# Designing a nanobody against ribonuclease P protein

The target is the ribonuclease P protein component from Candidatus Saccharibacteria.

Target sequence: MLERRFRFHGQGGLRWLYRKGRSVSNQHMSLKYSRNASRVHSRFTVVVTKKVYKAAAKRNRIRRRVYEIVRRHWQQIEAPYDIALTVRDPLALVMPPEELSQAVLGLLASARLLKNQQVEGGLK

Starting nanobody, numbered sequentially: QVQLQESGGGLVQAGGSLRLSCVASGRTSSDDVRVWFRQAPGKERKFVAAIHLSVTYVAESVKGRFTISRDNAKNTVHLQMNSLKPEDTAVYYCHSLDYDGDDSYWGKGTQVTVSS

Predicted structure:
Amino acid sequence: MLERRFRFHGQGGLRWLYRKGRSVSNQHMSLKYSRNASRVHSRFTVVVTKKVYKAAAKRNRIRRRVYEIVRRHWQQIEAPYDIALTVRDPLALVMPPEELSQAVLGLLASARLLKNQQVEGGLK
Amino acid sequence: QVQLQESGGGLVQAGGSLRLSCVASGRTSSDDVRVWFRQAPGKERKFVAAIHLSVTYVAESVKGRFTISRDNAKNTVHLQMNSLKPEDTAVYYCHSLDYDGDDSYWGKGTQVTVSS
């Protein structure tokens, strides 16, 4: 799980990011991001709404799966950015770990948020 | 309550094909996530393939050999298994995840045995 100090806190920062941030997306998820020069470290949040699953346990499992990918690659993520990843696809609950990683890391690469552009598992 | 019925398993020689079916009955939705898992003896249950609406995924170990598809009129999901190998031997389970609800459902499984 990604350390709490690297996660978003509070609703105000998230609203601003959605209004003013840049965006990239794929068929499963979207990424909003904005540089935050007032910070040293990036902040990351994973959003899964009730539109994906009504059950909180299912939404929380998706969040844990994505946060683990982010945690493992944290040193490769550019700083200082505020980053929100919104999962729209119910398949994120059951996707093989390598494919979920590819979807997440592919968005970060498209946003130019990966240092050295190296991704795990030899993505196509 | 949703009930899942798998069919189409059996014994087949390596290189052969099988087509599994999973029929859902009861309170069902055409937009559920439908998943095939398999479990070999003494091993944990492993993901094989999933479908939601028109989006599909297959495990890397079966990519290019297995195809998942959906017939919403019959509330049935199919797993076409080609170029079967002995390591594909397992009980194949159908799993359904409600899109709108808290529930998920498992079928009883169908045995697939691939002889060398």

Every structure and binding outcome here comes from computation, not experiment.

## p.Ala50Leu

Q: The binder's Ala50, in CDR2, grazes target Leu91 and Val94. What does p.Ala50Leu do?

A: Predicted binding is reduced, and no reliable pose emerges. Leucine may be too large for the space.

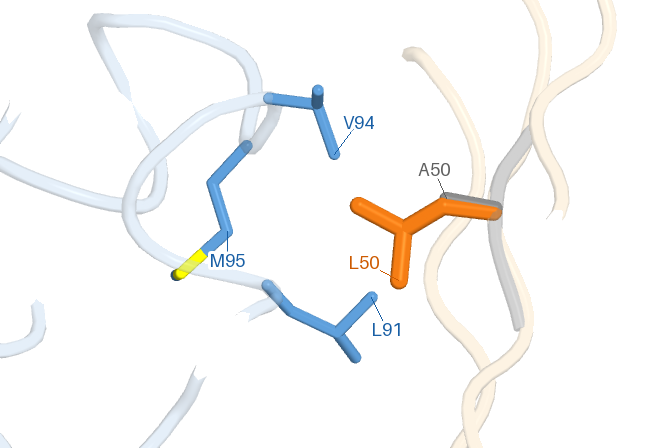
The p.Ala50Leu substitution is overlaid on the earlier pose (old side chain gray, new orange), with target Leu91, Val94 and Met95 in blue. The close-ups each come from a single predicted structure, whose polar contacts are dashed; the description keeps to bonds found in a majority of the models.

## p.His52Gly and p.Tyr99Phe

Q: CDR2's His52 rests on target Pro90 and Leu91, and CDR3's Tyr99 on target Lys51 and Val52. How does p.His52Gly with p.Tyr99Phe fare?

A: This design is expected to be a weaker binder. Its placement is uncertain, and either the lost histidine ring or the lost hydroxyl could be responsible.

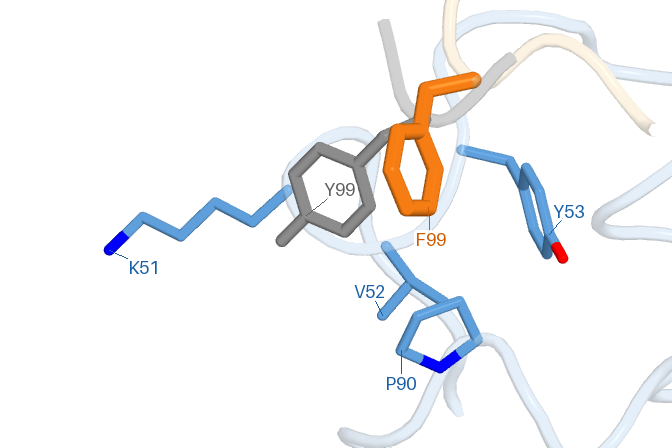
The p.Tyr99Phe site is shown with target Lys51, Val52, Tyr53 and Pro90.

## p.Ala50Tyr and p.Asp102Lys

Q: Binder Ala50 skims target Leu91 and Val94, while CDR3's Asp102 brushes target Ala55 and Lys58. What follows from p.Ala50Tyr with p.Asp102Lys?

A: The design is predicted to bind more weakly, with no dependable pose. Crowding at position 50 and repulsion from target Lys58 are both plausible.

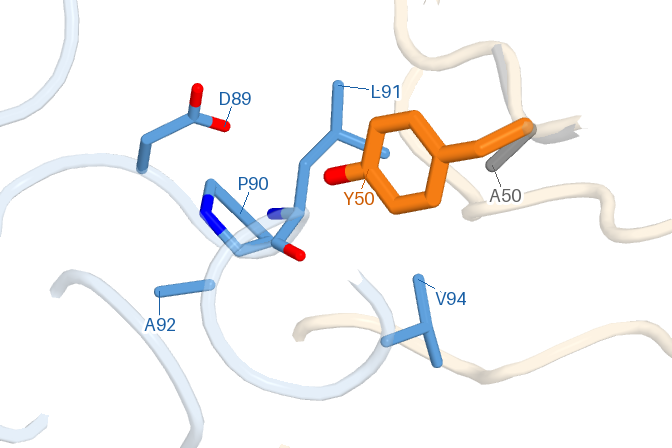
The p.Ala50Tyr substitution is overlaid on the earlier pose near target Leu91 and Val94.

## p.Val55Ser

Q: CDR2's Val55 lies against target Leu91. What happens with the smaller, polar side chain of p.Val55Ser?

A: Predicted binding is improved, and this design becomes the incumbent. Ser55 lightly contacts target Asp89 and Leu91. A hydroxyl probably suits the neighboring carboxylate better than valine's methyl groups do.

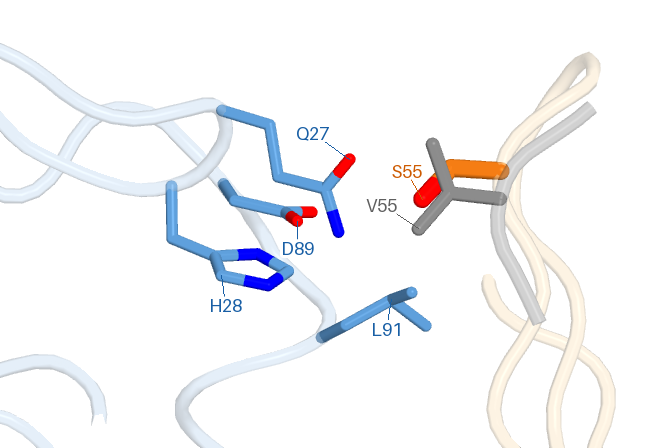
The p.Val55Ser site is shown with target Gln27, His28, Asp89 and Leu91.

## p.Tyr99Phe

Q: The incumbent's Tyr99 hydrogen-bonds to the backbone of target Lys50, lies along Val52, Tyr53 and Lys54, and pairs backbones with Lys54. What does p.Tyr99Phe do alone?

A: It is predicted to destabilize the complex. Phenylalanine keeps the packing and backbone pairing, and binder Asp100 gains contact with target Lys54. The bond to target Lys50 disappears with the hydroxyl, apparently without enough compensation.

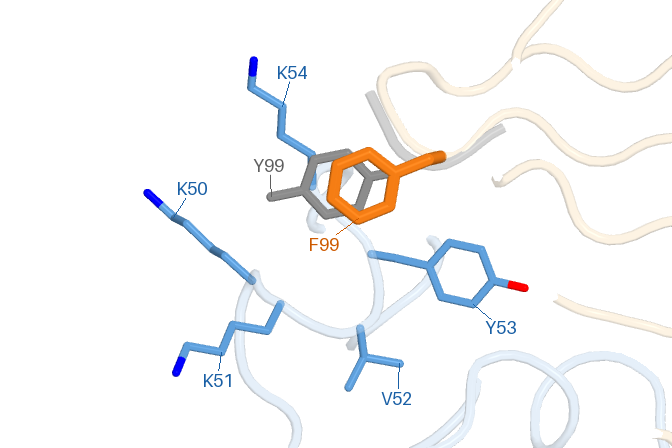
The p.Tyr99Phe site is shown with target Lys50 through Lys54.

## p.Leu97Pro

Q: CDR3's Leu97 leans on target Leu93. How does p.Leu97Pro compare?

A: Predicted binding is greatly reduced, and the nanobody cannot be placed reliably. Proline shortens the hydrophobic reach and removes a backbone NH, which may distort the base of the loop.

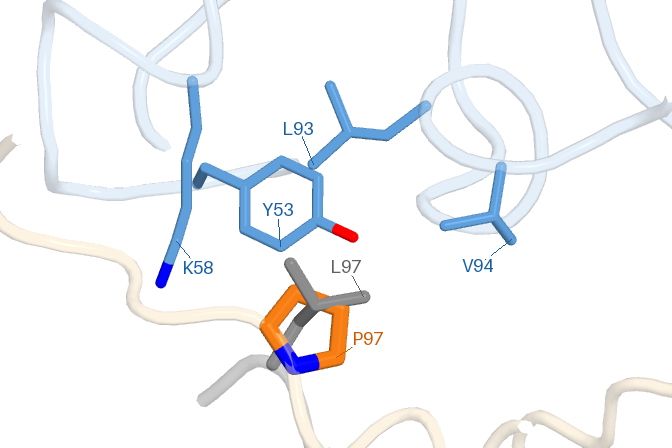
The p.Leu97Pro substitution is overlaid on the earlier pose near target Tyr53, Lys58, Leu93 and Val94.

## p.Val33Ile and p.Val35Tyr

Q: In CDR1, Val33 meets target Pro90 and Val35 meets target Val94. What if p.Val33Ile and p.Val35Tyr enlarge both?

A: A much weaker binder is expected, with no trustworthy pose. Added bulk may hold the surfaces apart, though neither substitution is tested alone.

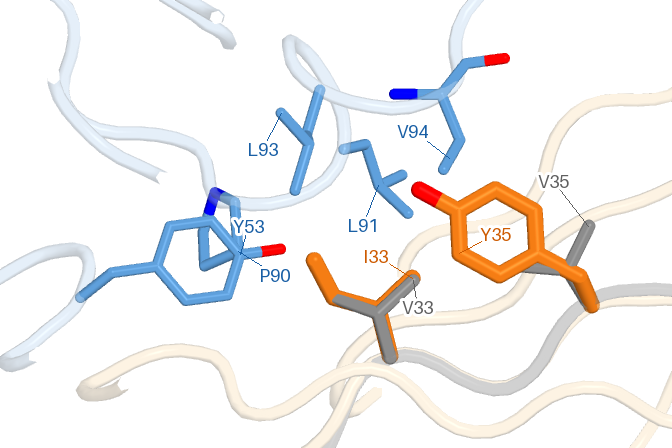
The p.Val33Ile and p.Val35Tyr substitutions are overlaid on the earlier pose near target Pro90, Leu91 and Val94.

## p.Asp98Ser and p.Tyr99Phe

Q: CDR3's Asp98 bonds through its backbone to target Lys58, while binder Tyr99 engages target Lys50 and Val52 through Lys54. What does p.Asp98Ser with p.Tyr99Phe give?

A: Predicted binding is essentially unchanged, so the incumbent stays. Ser98 keeps the backbone bond, Phe99 retains only target Val52, and binder Asp103 loses its backbone bond to target Lys58. Serine may offset the cost of phenylalanine, but the contacts do not show how.

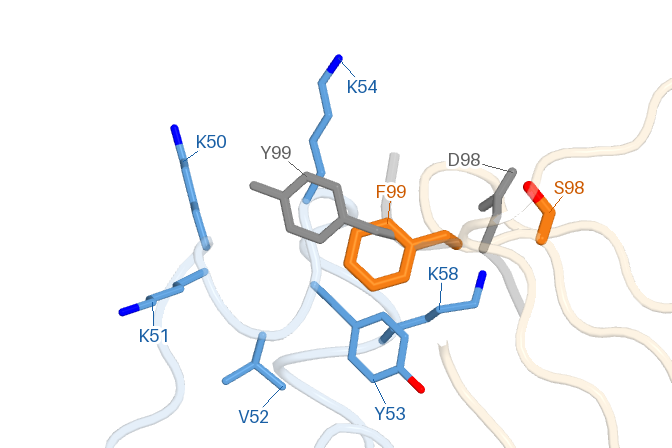
The p.Asp98Ser and p.Tyr99Phe sites are shown with target Lys50 through Lys54 and Lys58.

## p.Tyr57His

Q: CDR2's Tyr57 sits against target His28, Met95 and Glu99. What is the effect of p.Tyr57His?

A: The design is predicted to bind far more tightly and becomes the incumbent. His57 stays against target Met95 and hydrogen-bonds to Glu99. Binder Ser55 now bonds to target Asp89, and the backbone of binder Thr56 to target Gln27. The smaller ring probably lets CDR2 settle within reach of these polar partners.

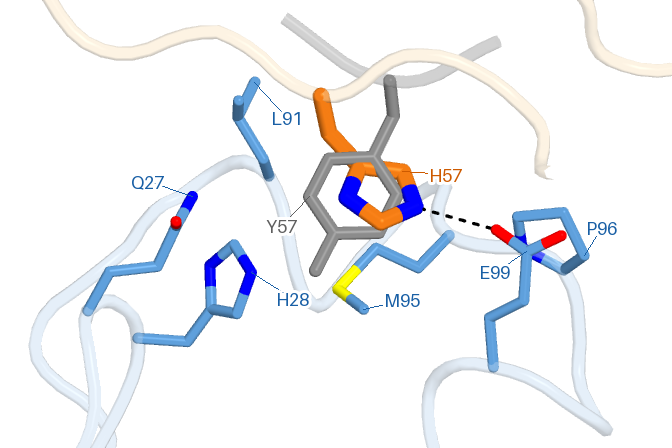
The p.Tyr57His site is shown with target Gln27, His28, Met95 and Glu99.

## p.Asp31Arg and p.Tyr99Pro

Q: CDR1's Asp31 has no consistent target partner, while binder Tyr99 still engages target Lys50 and Val52 through Lys54. What about p.Asp31Arg with p.Tyr99Pro?

A: The pair is predicted to stabilize the complex, and both substitutions carry forward. Arg31 grazes target Lys51. Pro99 loses the bond to target Lys50 but keeps the Tyr53 contact and the backbone pairing with Lys54. Proline might preshape the loop, though its share cannot be separated from arginine's.

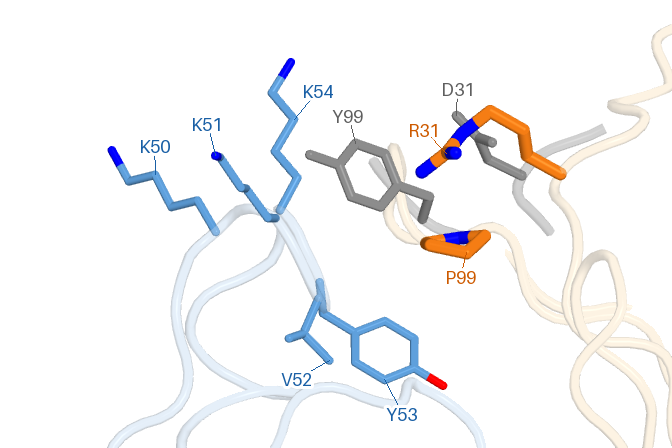
The p.Asp31Arg and p.Tyr99Pro sites are shown with target Lys50 through Lys54.

## p.Asp98Pro

Q: Binder Asp98 now just brushes target Lys58. What does p.Asp98Pro bring?

A: Predicted binding is reduced. Pro98 bonds through its backbone to target Lys58, and binder Val33 and Leu97 gain packing. However, binder Ser55 loses its bond to target Asp89, Pro99 leaves target Tyr53, and binder Glu60 nears the like-charged target Glu99. Consecutive prolines may shift the whole fit.

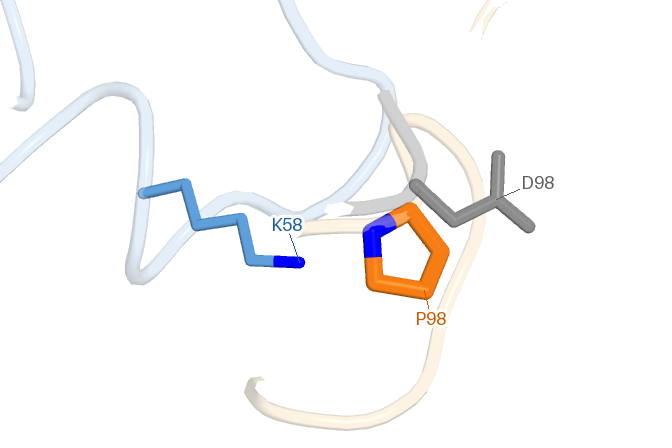
The p.Asp98Pro site is shown with target Lys58.

## p.Val35Phe

Q: Binder Val35 rests on target Val94. How does p.Val35Phe fare?

A: This design is predicted to bind far more weakly and has no convincing pose. Together with the earlier tyrosine design, it suggests there is no room here for an aromatic ring.

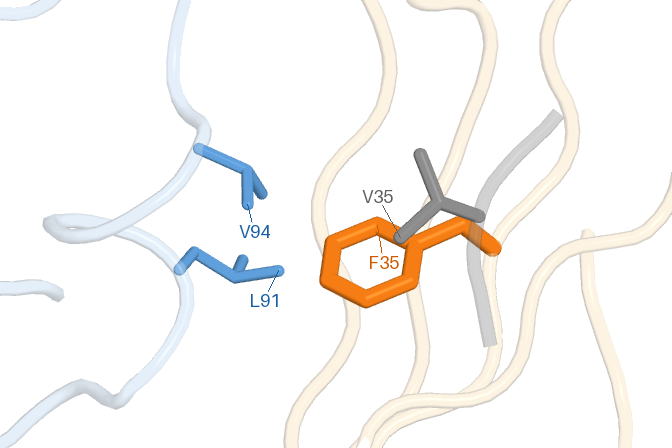
The p.Val35Phe site is shown with target Leu91 and Val94.

## p.Val58Tyr

Q: CDR2's Val58 makes glancing contact with target Glu99. What follows from p.Val58Tyr?

A: The design is expected to be a much weaker binder. Tyr58 keeps that marginal contact, binder Asp103 gains a backbone bond to target Lys58, and binder Glu60 approaches target Glu99. Repulsion may contribute, but the size of the loss is unexplained.

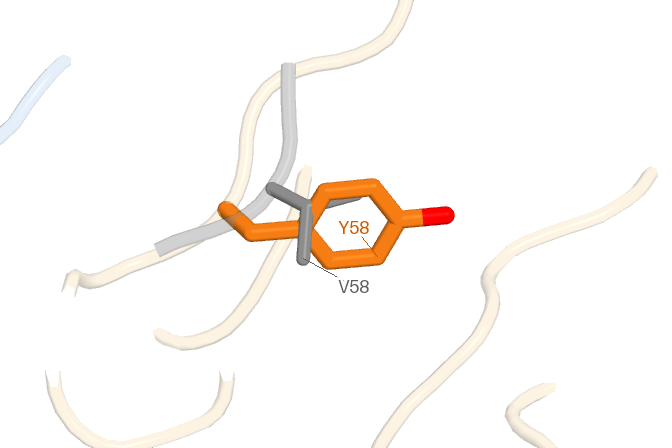
The p.Val58Tyr site is shown, with no target residue close enough to draw.

## p.Asp103Glu

Q: CDR3's Asp103 skims target Lys58. What does lengthening it with p.Asp103Glu do?

A: Predicted binding is about the same, and the incumbent stays. Glu103 offers the same charge and the same faint contact, which probably explains the tie.

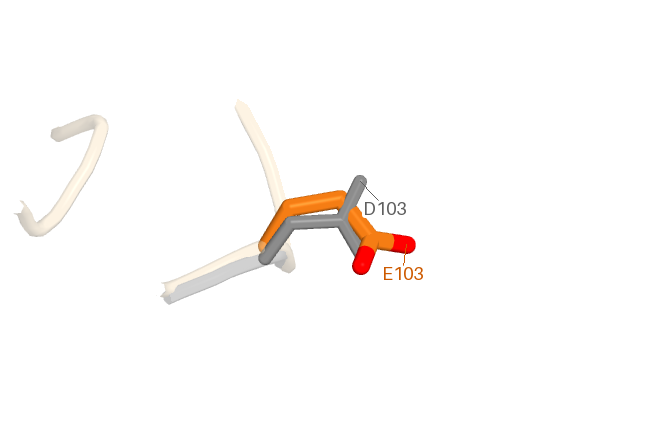
The p.Asp103Glu site is shown, with no target residue within drawing range.

## p.His52Gly and p.Asp98Pro

Q: Binder His52 covers target Pro90 and Leu91, and binder Asp98 grazes target Lys58. How does p.His52Gly combine with p.Asp98Pro?

A: The pair is predicted to destabilize the complex. Gly52 scarcely reaches target Leu91 and binder Pro99 loses target Tyr53, although Pro98 gains a backbone bond to target Lys58 and binder Val33 picks up target Tyr53, Pro90 and Leu91. Losing the ring may matter, but p.Asp98Pro is already unfavorable alone.

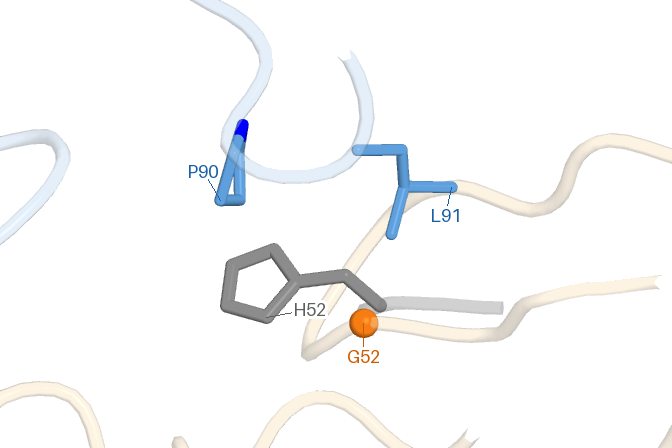
The p.His52Gly site is shown with target Pro90 and Leu91.

## p.Leu97Asp and p.Asp98Pro

Q: Binder Leu97 now lightly contacts target Tyr53, Lys58, Leu93 and Val94, and binder Asp98 brushes that lysine. What comes of p.Leu97Asp with p.Asp98Pro?

A: Predicted binding is sharply reduced. Yet Asp97 forms a salt bridge with target Lys58, which also bonds to the backbones of binder Pro98 and Asp103. The loss exceeds that of p.Asp98Pro alone, perhaps because Asp97 presses a charge against the target's hydrophobic Leu93.

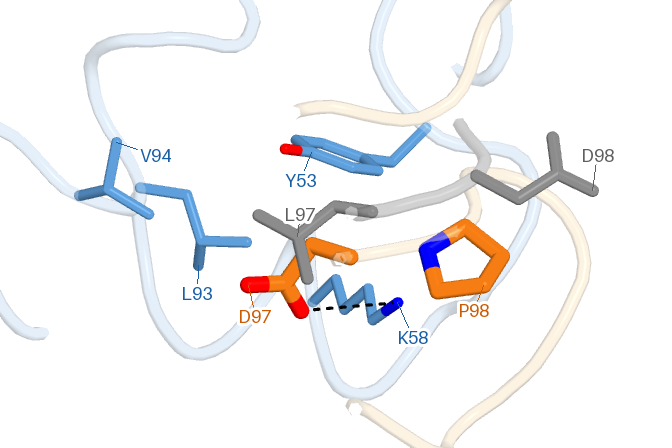
The p.Leu97Asp and p.Asp98Pro sites are shown with target Tyr53, Lys58, Leu93 and Val94.

## p.Val58Ile

Q: Binder Val58 only just reaches target Glu99. What does p.Val58Ile do?

A: Predicted binding is effectively unchanged, and valine is kept. The contact stays marginal, and one extra carbon seems tolerable where tyrosine's ring is not.

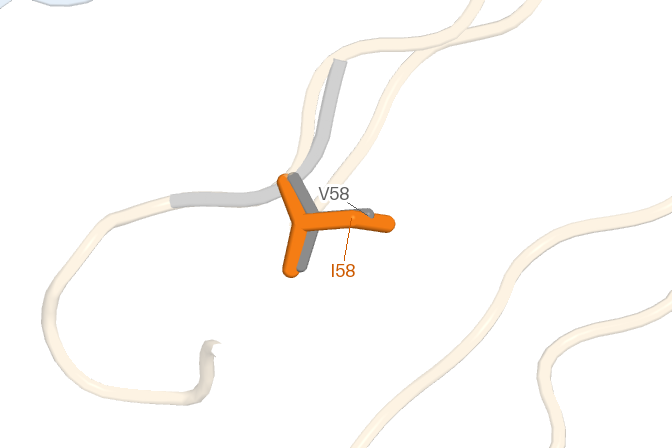
The p.Val58Ile site is shown, with no target residue near enough to include.

## The resulting nanobody

The best design carries p.Asp31Arg, p.Val55Ser, p.Tyr57His and p.Tyr99Pro. It is predicted to bind far more tightly than the start, with a confidently modelled interface.

Final sequence: QVQLQESGGGLVQAGGSLRLSCVASGRTSSRDVRVWFRQAPGKERKFVAAIHLSSTHVAESVKGRFTISRDNAKNTVHLQMNSLKPEDTAVYYCHSLDPDGDDSYWGKGTQVTVSS

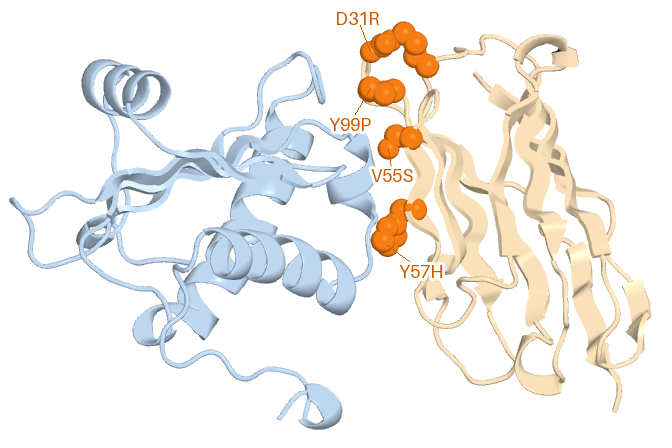
The final complex shows the target in pale blue, the binder in pale orange and the substituted side chains as orange spheres.

## What this target wants

The predictions favor modest hydrophobic coverage of the target's Pro90 to Pro96 stretch. Binder Val35 meets target Val94, framework Phe47 meets target Val94 and Pro96, and binder His52 lays its ring on target Pro90 and Leu91.

Beside that patch, they favor compact polar side chains in CDR2: Ser55 for target Asp89 and, most clearly, His57 for target Met95 and Glu99. The backbones of binder Thr56, Glu60, Pro99 and Gly101 bond to target Gln27, Glu99, Lys54 and Lys58, respectively, so backbone shape probably matters too. Pro99, which also rests on target Tyr53, is supported only in combination with Arg31.

In the binder, the predictions disfavor bulk at position 50, aromatic rings at 35 and 58, proline at 97 or 98, and probably a charge at 97. A new hydrogen bond or salt bridge does not by itself improve predicted binding, so each is best judged alongside what the rest of the interface gives up.